The target is a macro domain-containing protein.

Target sequence: MELKEIKGDLIKLAKEGKFDVIAHGCNCQCMMGAGIAVLMRENFNAHKFELEHISHRADINKLGQIDFNTVNRQTGNVIRNWNSFEALYEGLIVVNAYTQFHGGANLDYEALQLCLRKMNAMFKGQRIGLPMIGCGIAGGDWNRVRHMIRQELVDCDVTIVIYNR

Starting binder sequence: MREERRAILERRVENLEAIFYLAANKAAREHREESGGDEEAVEEFAEIILAAMEIMREILYEIYEEILEELEEEERRR

Structure prediction before any mutation:
């Protein structure tokens, strides 16, 4: 499968309806304090999903897992009634992929691979928008991450959105 | 039943529910585009999809309840 890479603004494109699912890398400390995680928190309330179910801060069992919820792509509000006209036409799935235990330049490549596999299984046939996940503040090597994305998201329509000021 | 096992089961049911939602969302968007956004066509299709989703939800949660009951019976037999 060919991996599409474009320059743009992931948040803007998601609000414009270009993607069904967007994702970003998260740490298991559940701290969205830097990089694209701030934008995901501010625009789509991504921080509201992190502590649901059997999870807590500093939970090693989150490593390699994903959390997600449906938000209104325009307002960022979590859609609680997914069986609704709003969810059907304004819904955007926002994914927290737990790709590192600690924040900073601490990307765990095995965890990233597991997250991508779960995303492929969950979101088959969907349009997925990704940043250069794991590569900015997280310190990952884009060539290695790009290769992994190509190998793992084989059943999804993936677009990499590279931030260009 | 341990709360951890219940939470894991609930998460799996929610994941299955999300899969059906994603399929419904895709169908609704494609139909909206094909119909040129005609308001009546969009509403009719959405009503059909939402009715199907409600039936799916009922079935999933019925299965969830049956699994929970079986786990509780196993616990009582120990």
């Amino acid at each position: 499968m060919e991996l599409k890479e474009i320059k743009g603004d992931l948040i803007k494109l998601a609000k414009e309806g270009k993607f069904d699912v967007i994702a970003h890398g998260c740490n298991c400390q559940c701290m969205m304090g830097a990089g694209i995680a701030v934008l995901m928190r501010e625009n789509f309330n991504a921080h509201k999903f992190e502590l649901e179910h059997i999870s807590h801060r500093a939970d090693i069992n989150k490593l390699g897992q994903i959390d997600f919820n449906t938000v209104n792509r325009q307002t960022g509000n979590v859609i609680r009634n997914w069986n609704s006209f709003e969810a059907l036409y304004e819904g955007l799935i926002v994914v927290n992929a737990y790709t590192q235990f600690h924040g900073g330049a601490n990307l765990d490549y095995e965890a990233l691979q597991l997250c991508l596999r779960k995303m492929n299984a969950m979101f088959k046939g969907q349009r997925i928008g990704l940043p250069m996940i794991g590569c900015g503040i997280a310190g990952g090597d884009w060539n290695r991450v790009r290769h992994m994305i190509r190998q793992e998201l084989v059943d999804c329509d993936v677009t990499i959105v590279i931030y260009n000021r | 039943m341990r709360e951890e096992r219940r939470a894991i089961l609930e998460r799996r049911v929610e994941n299955l529910e999300a899969i059906f939602y994603l399929a419904a969302n895709k169908a609704a968007r494609e139909h909206r585009e094909e119909s040129g956004g005609d308001e009546e066509a969009v509403e009719e299709f959405a009503e059909i999809i939402l009715a199907a989703m409600e039936i799916m939800r009922e079935i999933l949660y019925e299965i969830y309840e049956e699994i929970l009951e079986e786990l509780e019976e196993e616990e009582r037999r120990r």

All structures and binding effects here are computed predictions, and experiments could show something different.

The first mutant is R29T+R57Q. The binder's Arg29 forms a salt bridge with the target's Asp20 and lies against its like-charged Arg127, while Arg57 has no stable partner. The model says the pair weakens the interface, so the starting design remains the running best. The mutant cannot be placed reliably on the target. Losing the salt bridge is a plausible cause, though the substitutions are not tested separately.

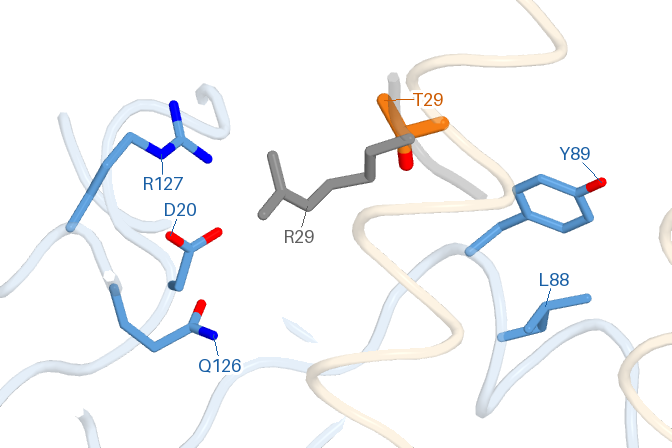
R29T near the target's Asp20 and Arg127, with the old side chain in gray, the new one in orange and target residues in blue. Dashes in these pictures mark polar contacts in a single prediction; some don't hold up in repeat predictions, and the text doesn't count them.

In A7V+R57M, the binder's Ala7 starts out touching the target's Ile54, and Arg57 is again unpartnered. Incorporating the pair is predicted to leave affinity about the same, and it is not kept. Neither new side chain holds a contact, and the binder's Arg11 and Glu54 let go of the target's His53 and Asn83. These contacts seem to contribute little.

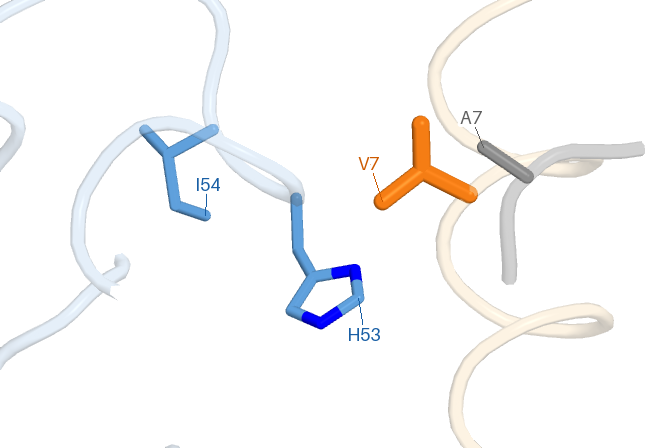
A7V near the target's His53 and Ile54.

E14K reverses a charge on the binder's first helix, where Glu14 only grazes the target's His53. Judged against the running best, it confers improved predicted binding and is carried forward. Lys14 forms a salt bridge with the target's Asp67, hydrogen-bonds to the backbone of Phe68 and rests against Trp82. The binder's Arg11 gives up its own bridge to Asp67, so the gain probably comes from a better-placed positive charge that makes several interactions at once.

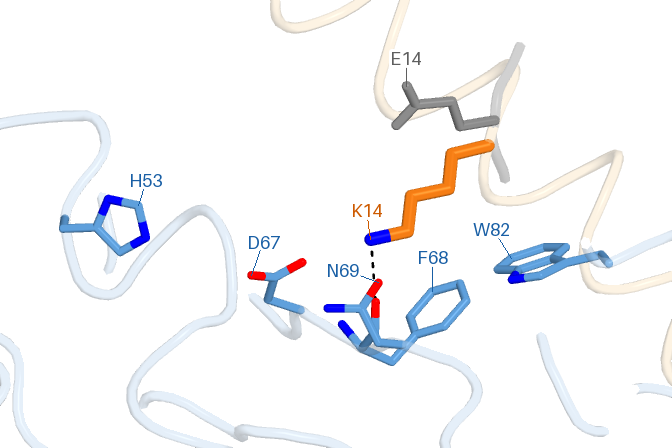
E14K with the target's His53, Asp67, Phe68, Asn69 and Trp82.

A24D replaces a binder alanine that just brushes the target's Leu88. Given this substitution, the binder is predicted to bind far worse, and the mutant is dropped. No dependable bound arrangement emerges. There may be little room beside Leu88, and a carboxylate there would shed water without gaining a partner.

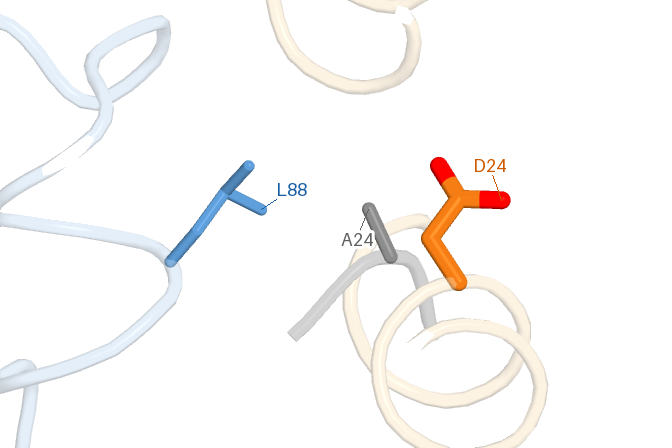
A24D beside the target's Leu88, with the mutant laid onto the earlier design's pose.

N25Y+L50W alters both binder helices. Asn25 hydrogen-bonds to the backbone of the target's Ala87 and Leu88, and Leu50 sits against Asn83, Ser84 and Leu88. This variant is expected to bind much less tightly than the running best and is set aside. Its position on the target is uncertain. Two large rings may crowd the surface around Leu88, but either could be responsible.

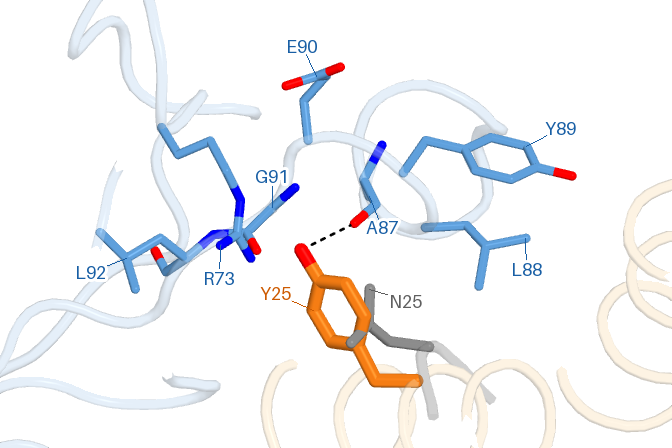
N25Y near the target's Ala87, Leu88 and Gly91.

Next is L22M+A46E+I49F. The binder's Leu22 nestles among the target's Ile93, Phe123 and Gln126, Ala46 meets Phe85 and Tyr89, and Ile49 touches Leu88. The model says the trio greatly weakens the interface, so it is not kept. With no trustworthy complex to inspect, the cause is open, although a charge at position 46 looks poorly suited to two aromatic neighbors.

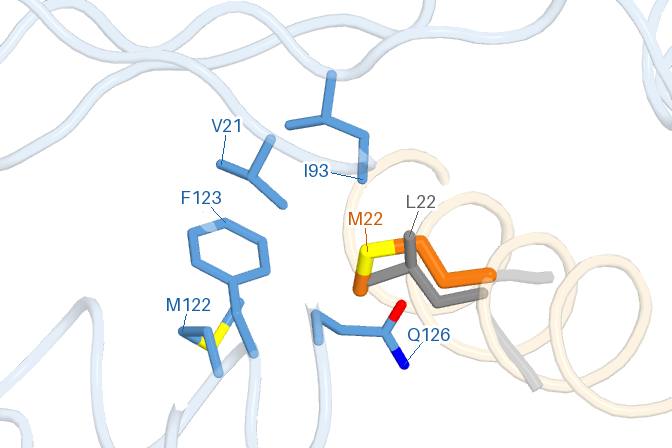
L22M among the target's Val21, Ile93, Phe123 and Gln126.

E17A+Y21A+A46E changes Glu17, which leans on the target's Trp82, and Ala46, which faces Phe85 and Tyr89. It also changes Tyr21, which spans the target's Thr70, Trp82, Ala87 and Ile93 and hydrogen-bonds to the Ala87 backbone. Incorporating these is predicted to reduce affinity sharply, and the running best stands. The model finds no convincing fit. The alanines remove much contact surface, but A46E is shared with the previous mutant and could also explain the loss.

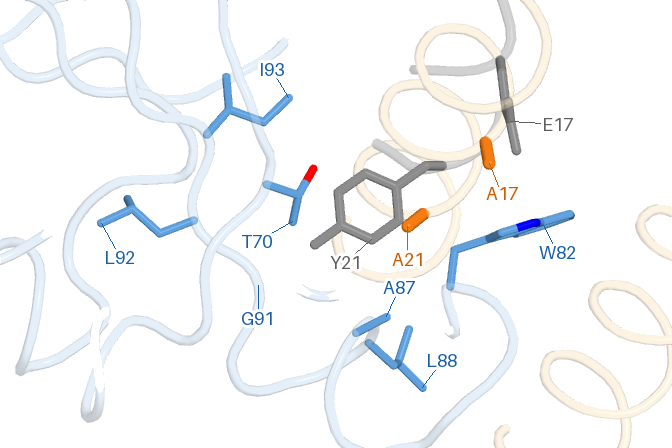
Y21A and E17A near the target's Thr70, Trp82, Ala87 and Ile93.

A24V+A46W enlarges two binder alanines, one at the edge of the target's Leu88 and one against Phe85 and Tyr89. Judged against the running best, it confers greatly diminished predicted binding and is discarded. The binder again lacks a reliable placement. Both replacements are uncharged, which suggests that size alone can be a problem at one or both sites.

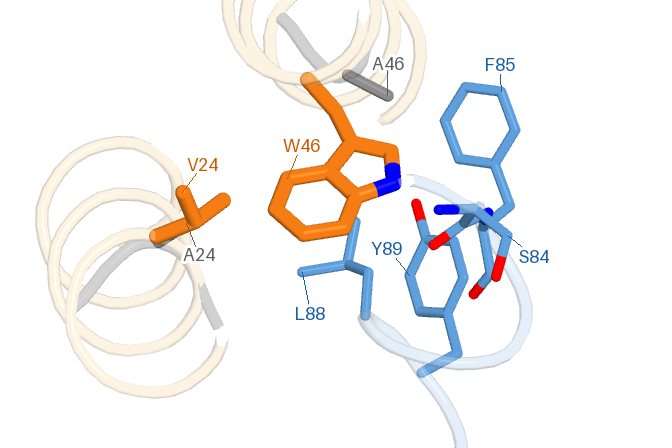
A46W and A24V near the target's Phe85, Leu88 and Tyr89.

E17L changes only the binder glutamate lying against the target's Trp82. With it, the binder is predicted to bind worse, so Glu17 stays. The bound arrangement becomes uncertain. Tryptophan offers a hydrogen-bonding NH as well as a nonpolar face, and glutamate may suit that mixture better than leucine or alanine does.

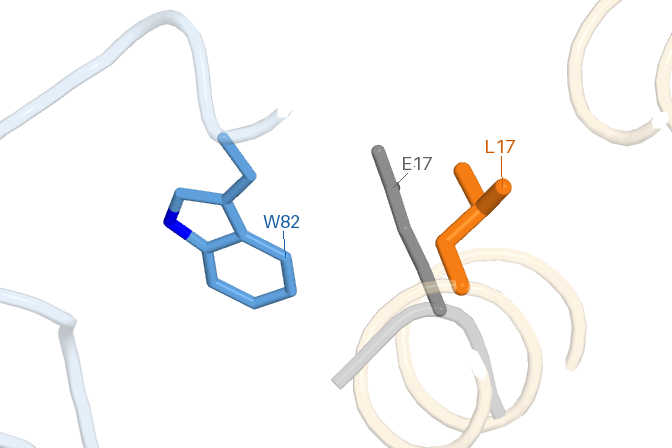
E17L beside the target's Trp82.

In L16M+A18E+R32L, the binder's Leu16 has no lasting target contact, Ala18 fits against the target's Phe68 and Trp82, and Arg32 lies on Tyr89. The variant should, by prediction, bind far less tightly, and it is not kept. No credible complex results. Forcing a larger, charged residue against the rings at position 18 is a reasonable suspect, though unproven.

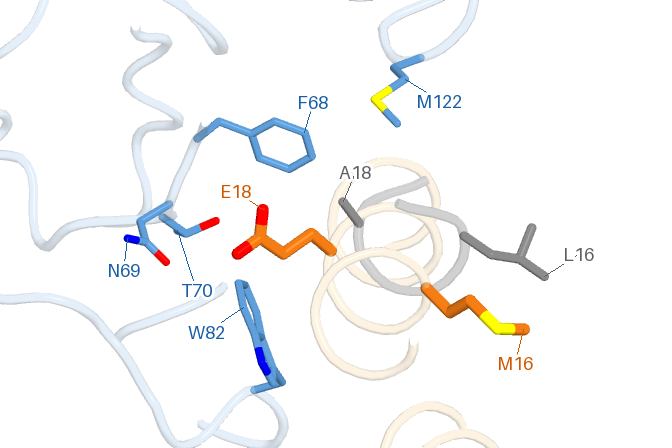
A18E and L16M, with the target's Phe68, Trp82 and Met122.

E4T+N15E replaces Glu4, which has no regular partner, and Asn15, which touches the target's Met122. The model says the pair strengthens the interface, and it becomes the running best. Thr4 stays unengaged, while Glu15 reaches both Phe68 and Met122. The binder's Lys14 and Glu17 gain hydrogen bonds to the target's Asn69 and Trp82, although a few other contacts lapse. Glutamate's longer reach may help, as may its charge near the target's Lys118, but a contribution from E4T cannot be excluded.

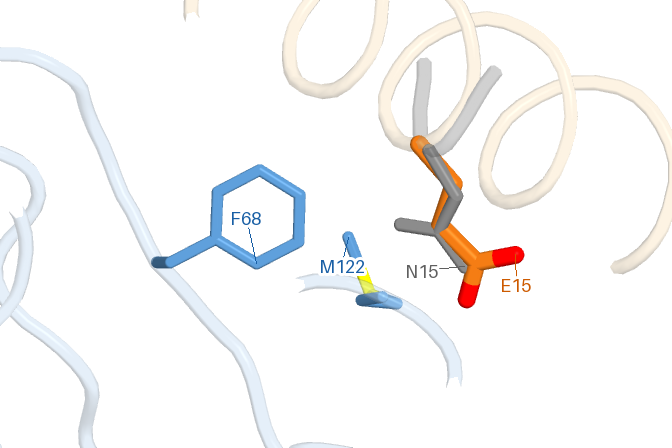
N15E with the target's Phe68 and Met122.

A7G+E44A trims two binder residues that have no consistent target contact in the running best. Incorporating it is not expected to alter affinity appreciably, and it is left behind. Neither replacement engages the target, consistent with both positions lying outside the working interface.

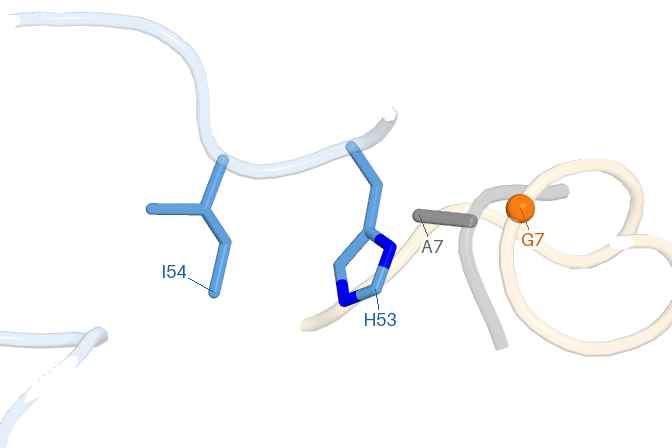
A7G near the target's His53 and Ile54.

Y21L+N25M changes residues one helical turn apart. The binder's Tyr21 covers the target's Thr70, Trp82, Ala87, Gly91 and Ile93, with hydrogen bonds to the backbone of Ala87 and Gly91, while Asn25 now hydrogen-bonds to Asp20. Judged against the running best, the pair confers improved predicted binding and is adopted. Leu21 retains Thr70, Trp82 and Ala87, Met25 settles onto Leu88 and Gly91, and the binder's Ile19, Ala28 and Ile49 pick up contacts. Closer nonpolar packing apparently outweighs the lost hydrogen bonds. The smaller leucine may make room for the flexible methionine, so the credit belongs to the pair.

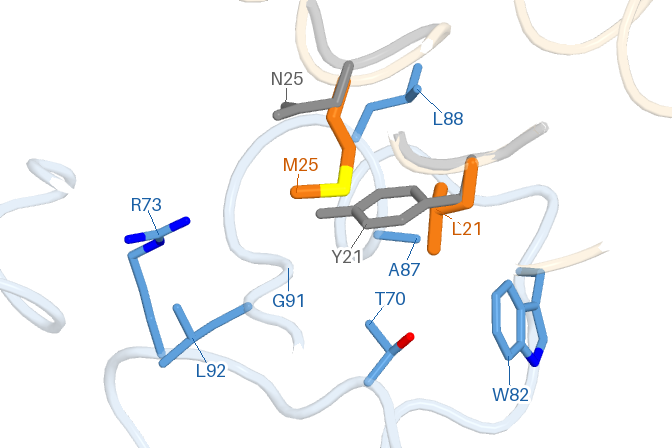
Y21L and N25M with the target's Thr70, Trp82, Ala87, Leu88 and Gly91.

E43M replaces a glutamate on the second helix that has no firm hold on the target. Given this substitution, the binder is expected to bind about as before, and the running best is unchanged. Met43 does reach the target's Phe85, but a contact at the exposed rim may bury too little surface to matter.

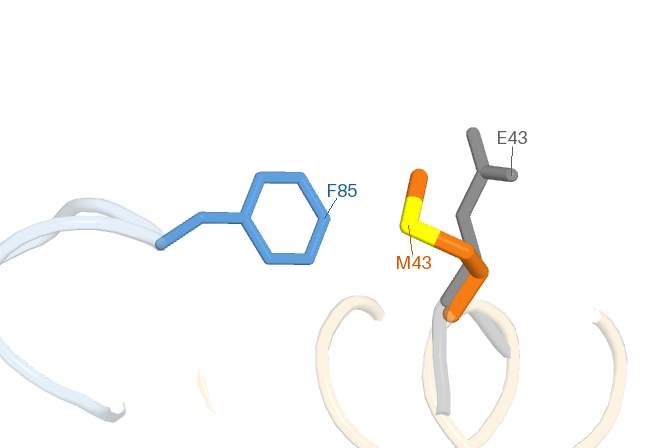
E43M beside the target's Phe85.

In E15T+R32F+L50F, the binder's Glu15 touches the target's Phe68 and Met122 and here forms a salt bridge with Lys118. Arg32 rests on Tyr89, and Leu50 on Asn83, Ser84 and Leu88. This variant is expected to bind less tightly and is dropped. Thr15 keeps only Met122, and Phe32 loses Tyr89. Phe50 adds Phe85, but that seems insufficient to offset the losses.

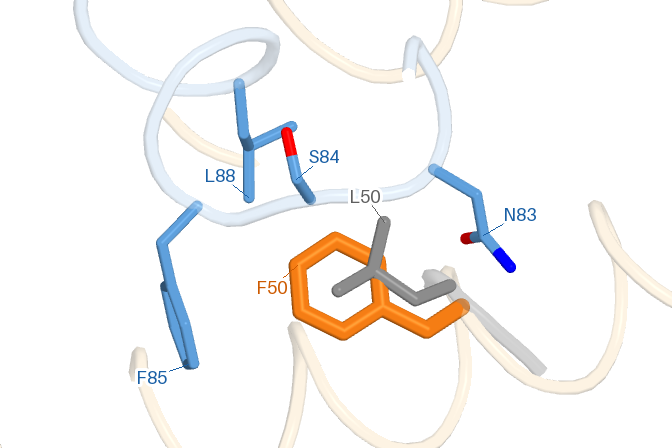
L50F with the target's Asn83, Ser84, Phe85 and Leu88.

R2L+A18N+L22I changes Arg2, which skims the target's Asn61, Ala18, which meets Phe68, and Leu22, which sits among Val21, Ile93, Phe123 and Gln126. The model says it weakens the interface, and it is not carried forward. Leu2 is unengaged, Asn18 still touches Phe68, and Ile22 trades Val21 for Met122. The binder's Lys14 loses its hold on Phe68, perhaps because the larger residue at 18 pushes the helix away, though no substitution is isolated.

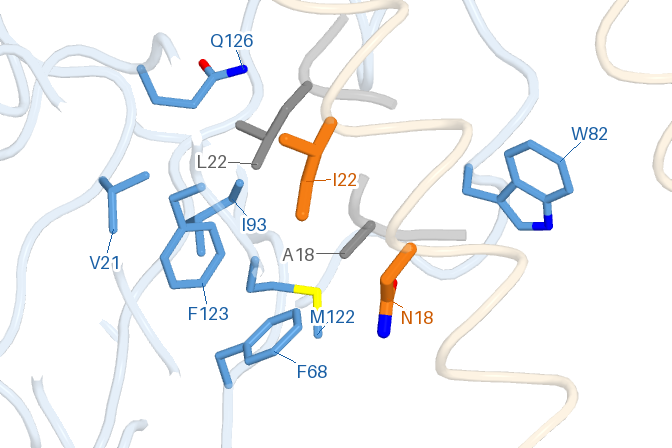
L22I and A18N with the target's Val21, Phe68, Ile93, Met122, Phe123 and Gln126.

L22W+M25F puts aromatic rings in place of Leu22, in the target's pocket by Ile93 and Phe123, and Met25, against Leu88 and Gly91. Incorporating it is predicted to reduce affinity greatly, so it is discarded. The model cannot settle on a complex. Overfilling is a likely explanation, and would fit the earlier loss with tyrosine at 25.

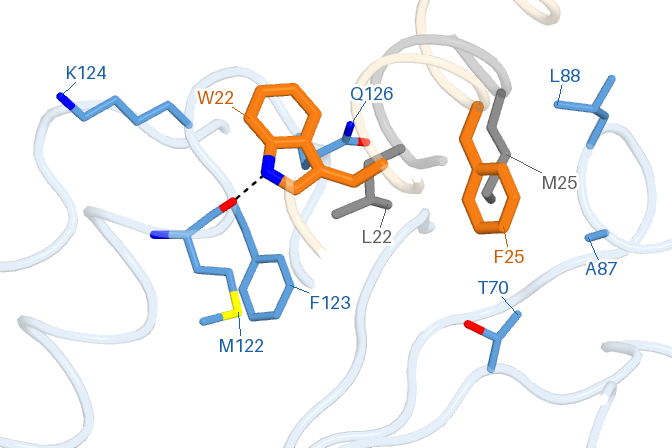
L22W and M25F near the target's Ala87, Leu88, Phe123 and Gln126.

In A28L+E54A+R57K, the binder's Ala28 touches the target's Leu88 and Tyr89, Glu54 hydrogen-bonds to Asn83, and Arg57 only brushes Asn83. Judged against the running best, the trio confers improved predicted binding and is kept. Leu28 presents a larger side chain to the same partners, while Ala54 gives up the hydrogen bond. Lys57 hydrogen-bonds to the target's Asn81 and lies against Trp82, which also gains a hydrogen bond with the binder's Tyr61. Fuller nonpolar coverage and the new polar contacts could both contribute.

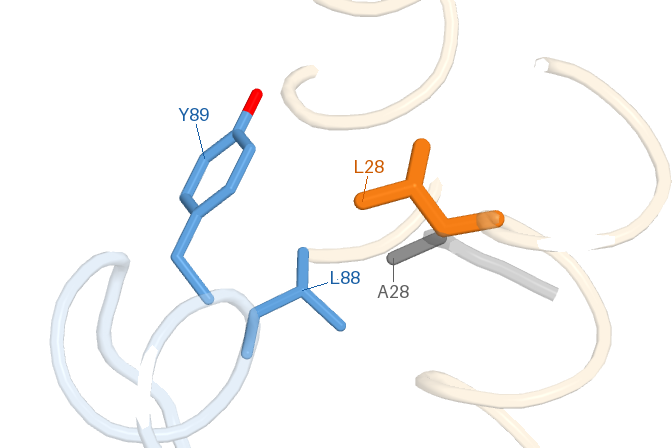
A28L with the target's Leu88 and Tyr89.

This last mutant is the overall best. It carries E4T+E14K+N15E+Y21L+N25M+A28L+E54A+R57K and is predicted to bind far better than the starting design.

Final binder sequence: MRETRRAILERRVKELEAIFLLAAMKALREHREESGGDEEAVEEFAEIILAAMAIMKEILYEIYEEILEELEEEERRR

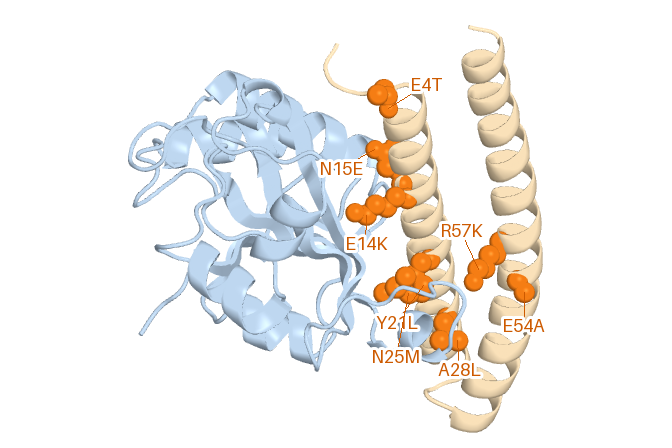
The whole final complex, with the target in pale blue, the binder in pale orange and side chains that differ from the start as orange spheres.

The predictions favor a core of medium-sized nonpolar binder side chains: Leu21, Met25, Leu28, Ile49 and Leu50 around the target's Ala87, Leu88 and Tyr89, with Leu22 in the pocket formed by Val21, Ile93 and Phe123. Alanine is favored at binder positions 18, 24 and 46, where space appears tight.

Around this core, they favor polar residues with specific target partners: Lys14 for Asp67 and Asn69, Glu15 along Phe68 and Met122, Glu17 and Tyr61 for Trp82, Arg29 for Asp20, and Lys57 for Asn81. They argue against larger or charged residues at the three alanines, aromatic rings at 22, 25 and 50, and removal of Glu17 or Arg29. Apart from A24D and E17L, these warnings rest on combined substitutions. Changes at binder positions 7, 43 and 44 make little predicted difference.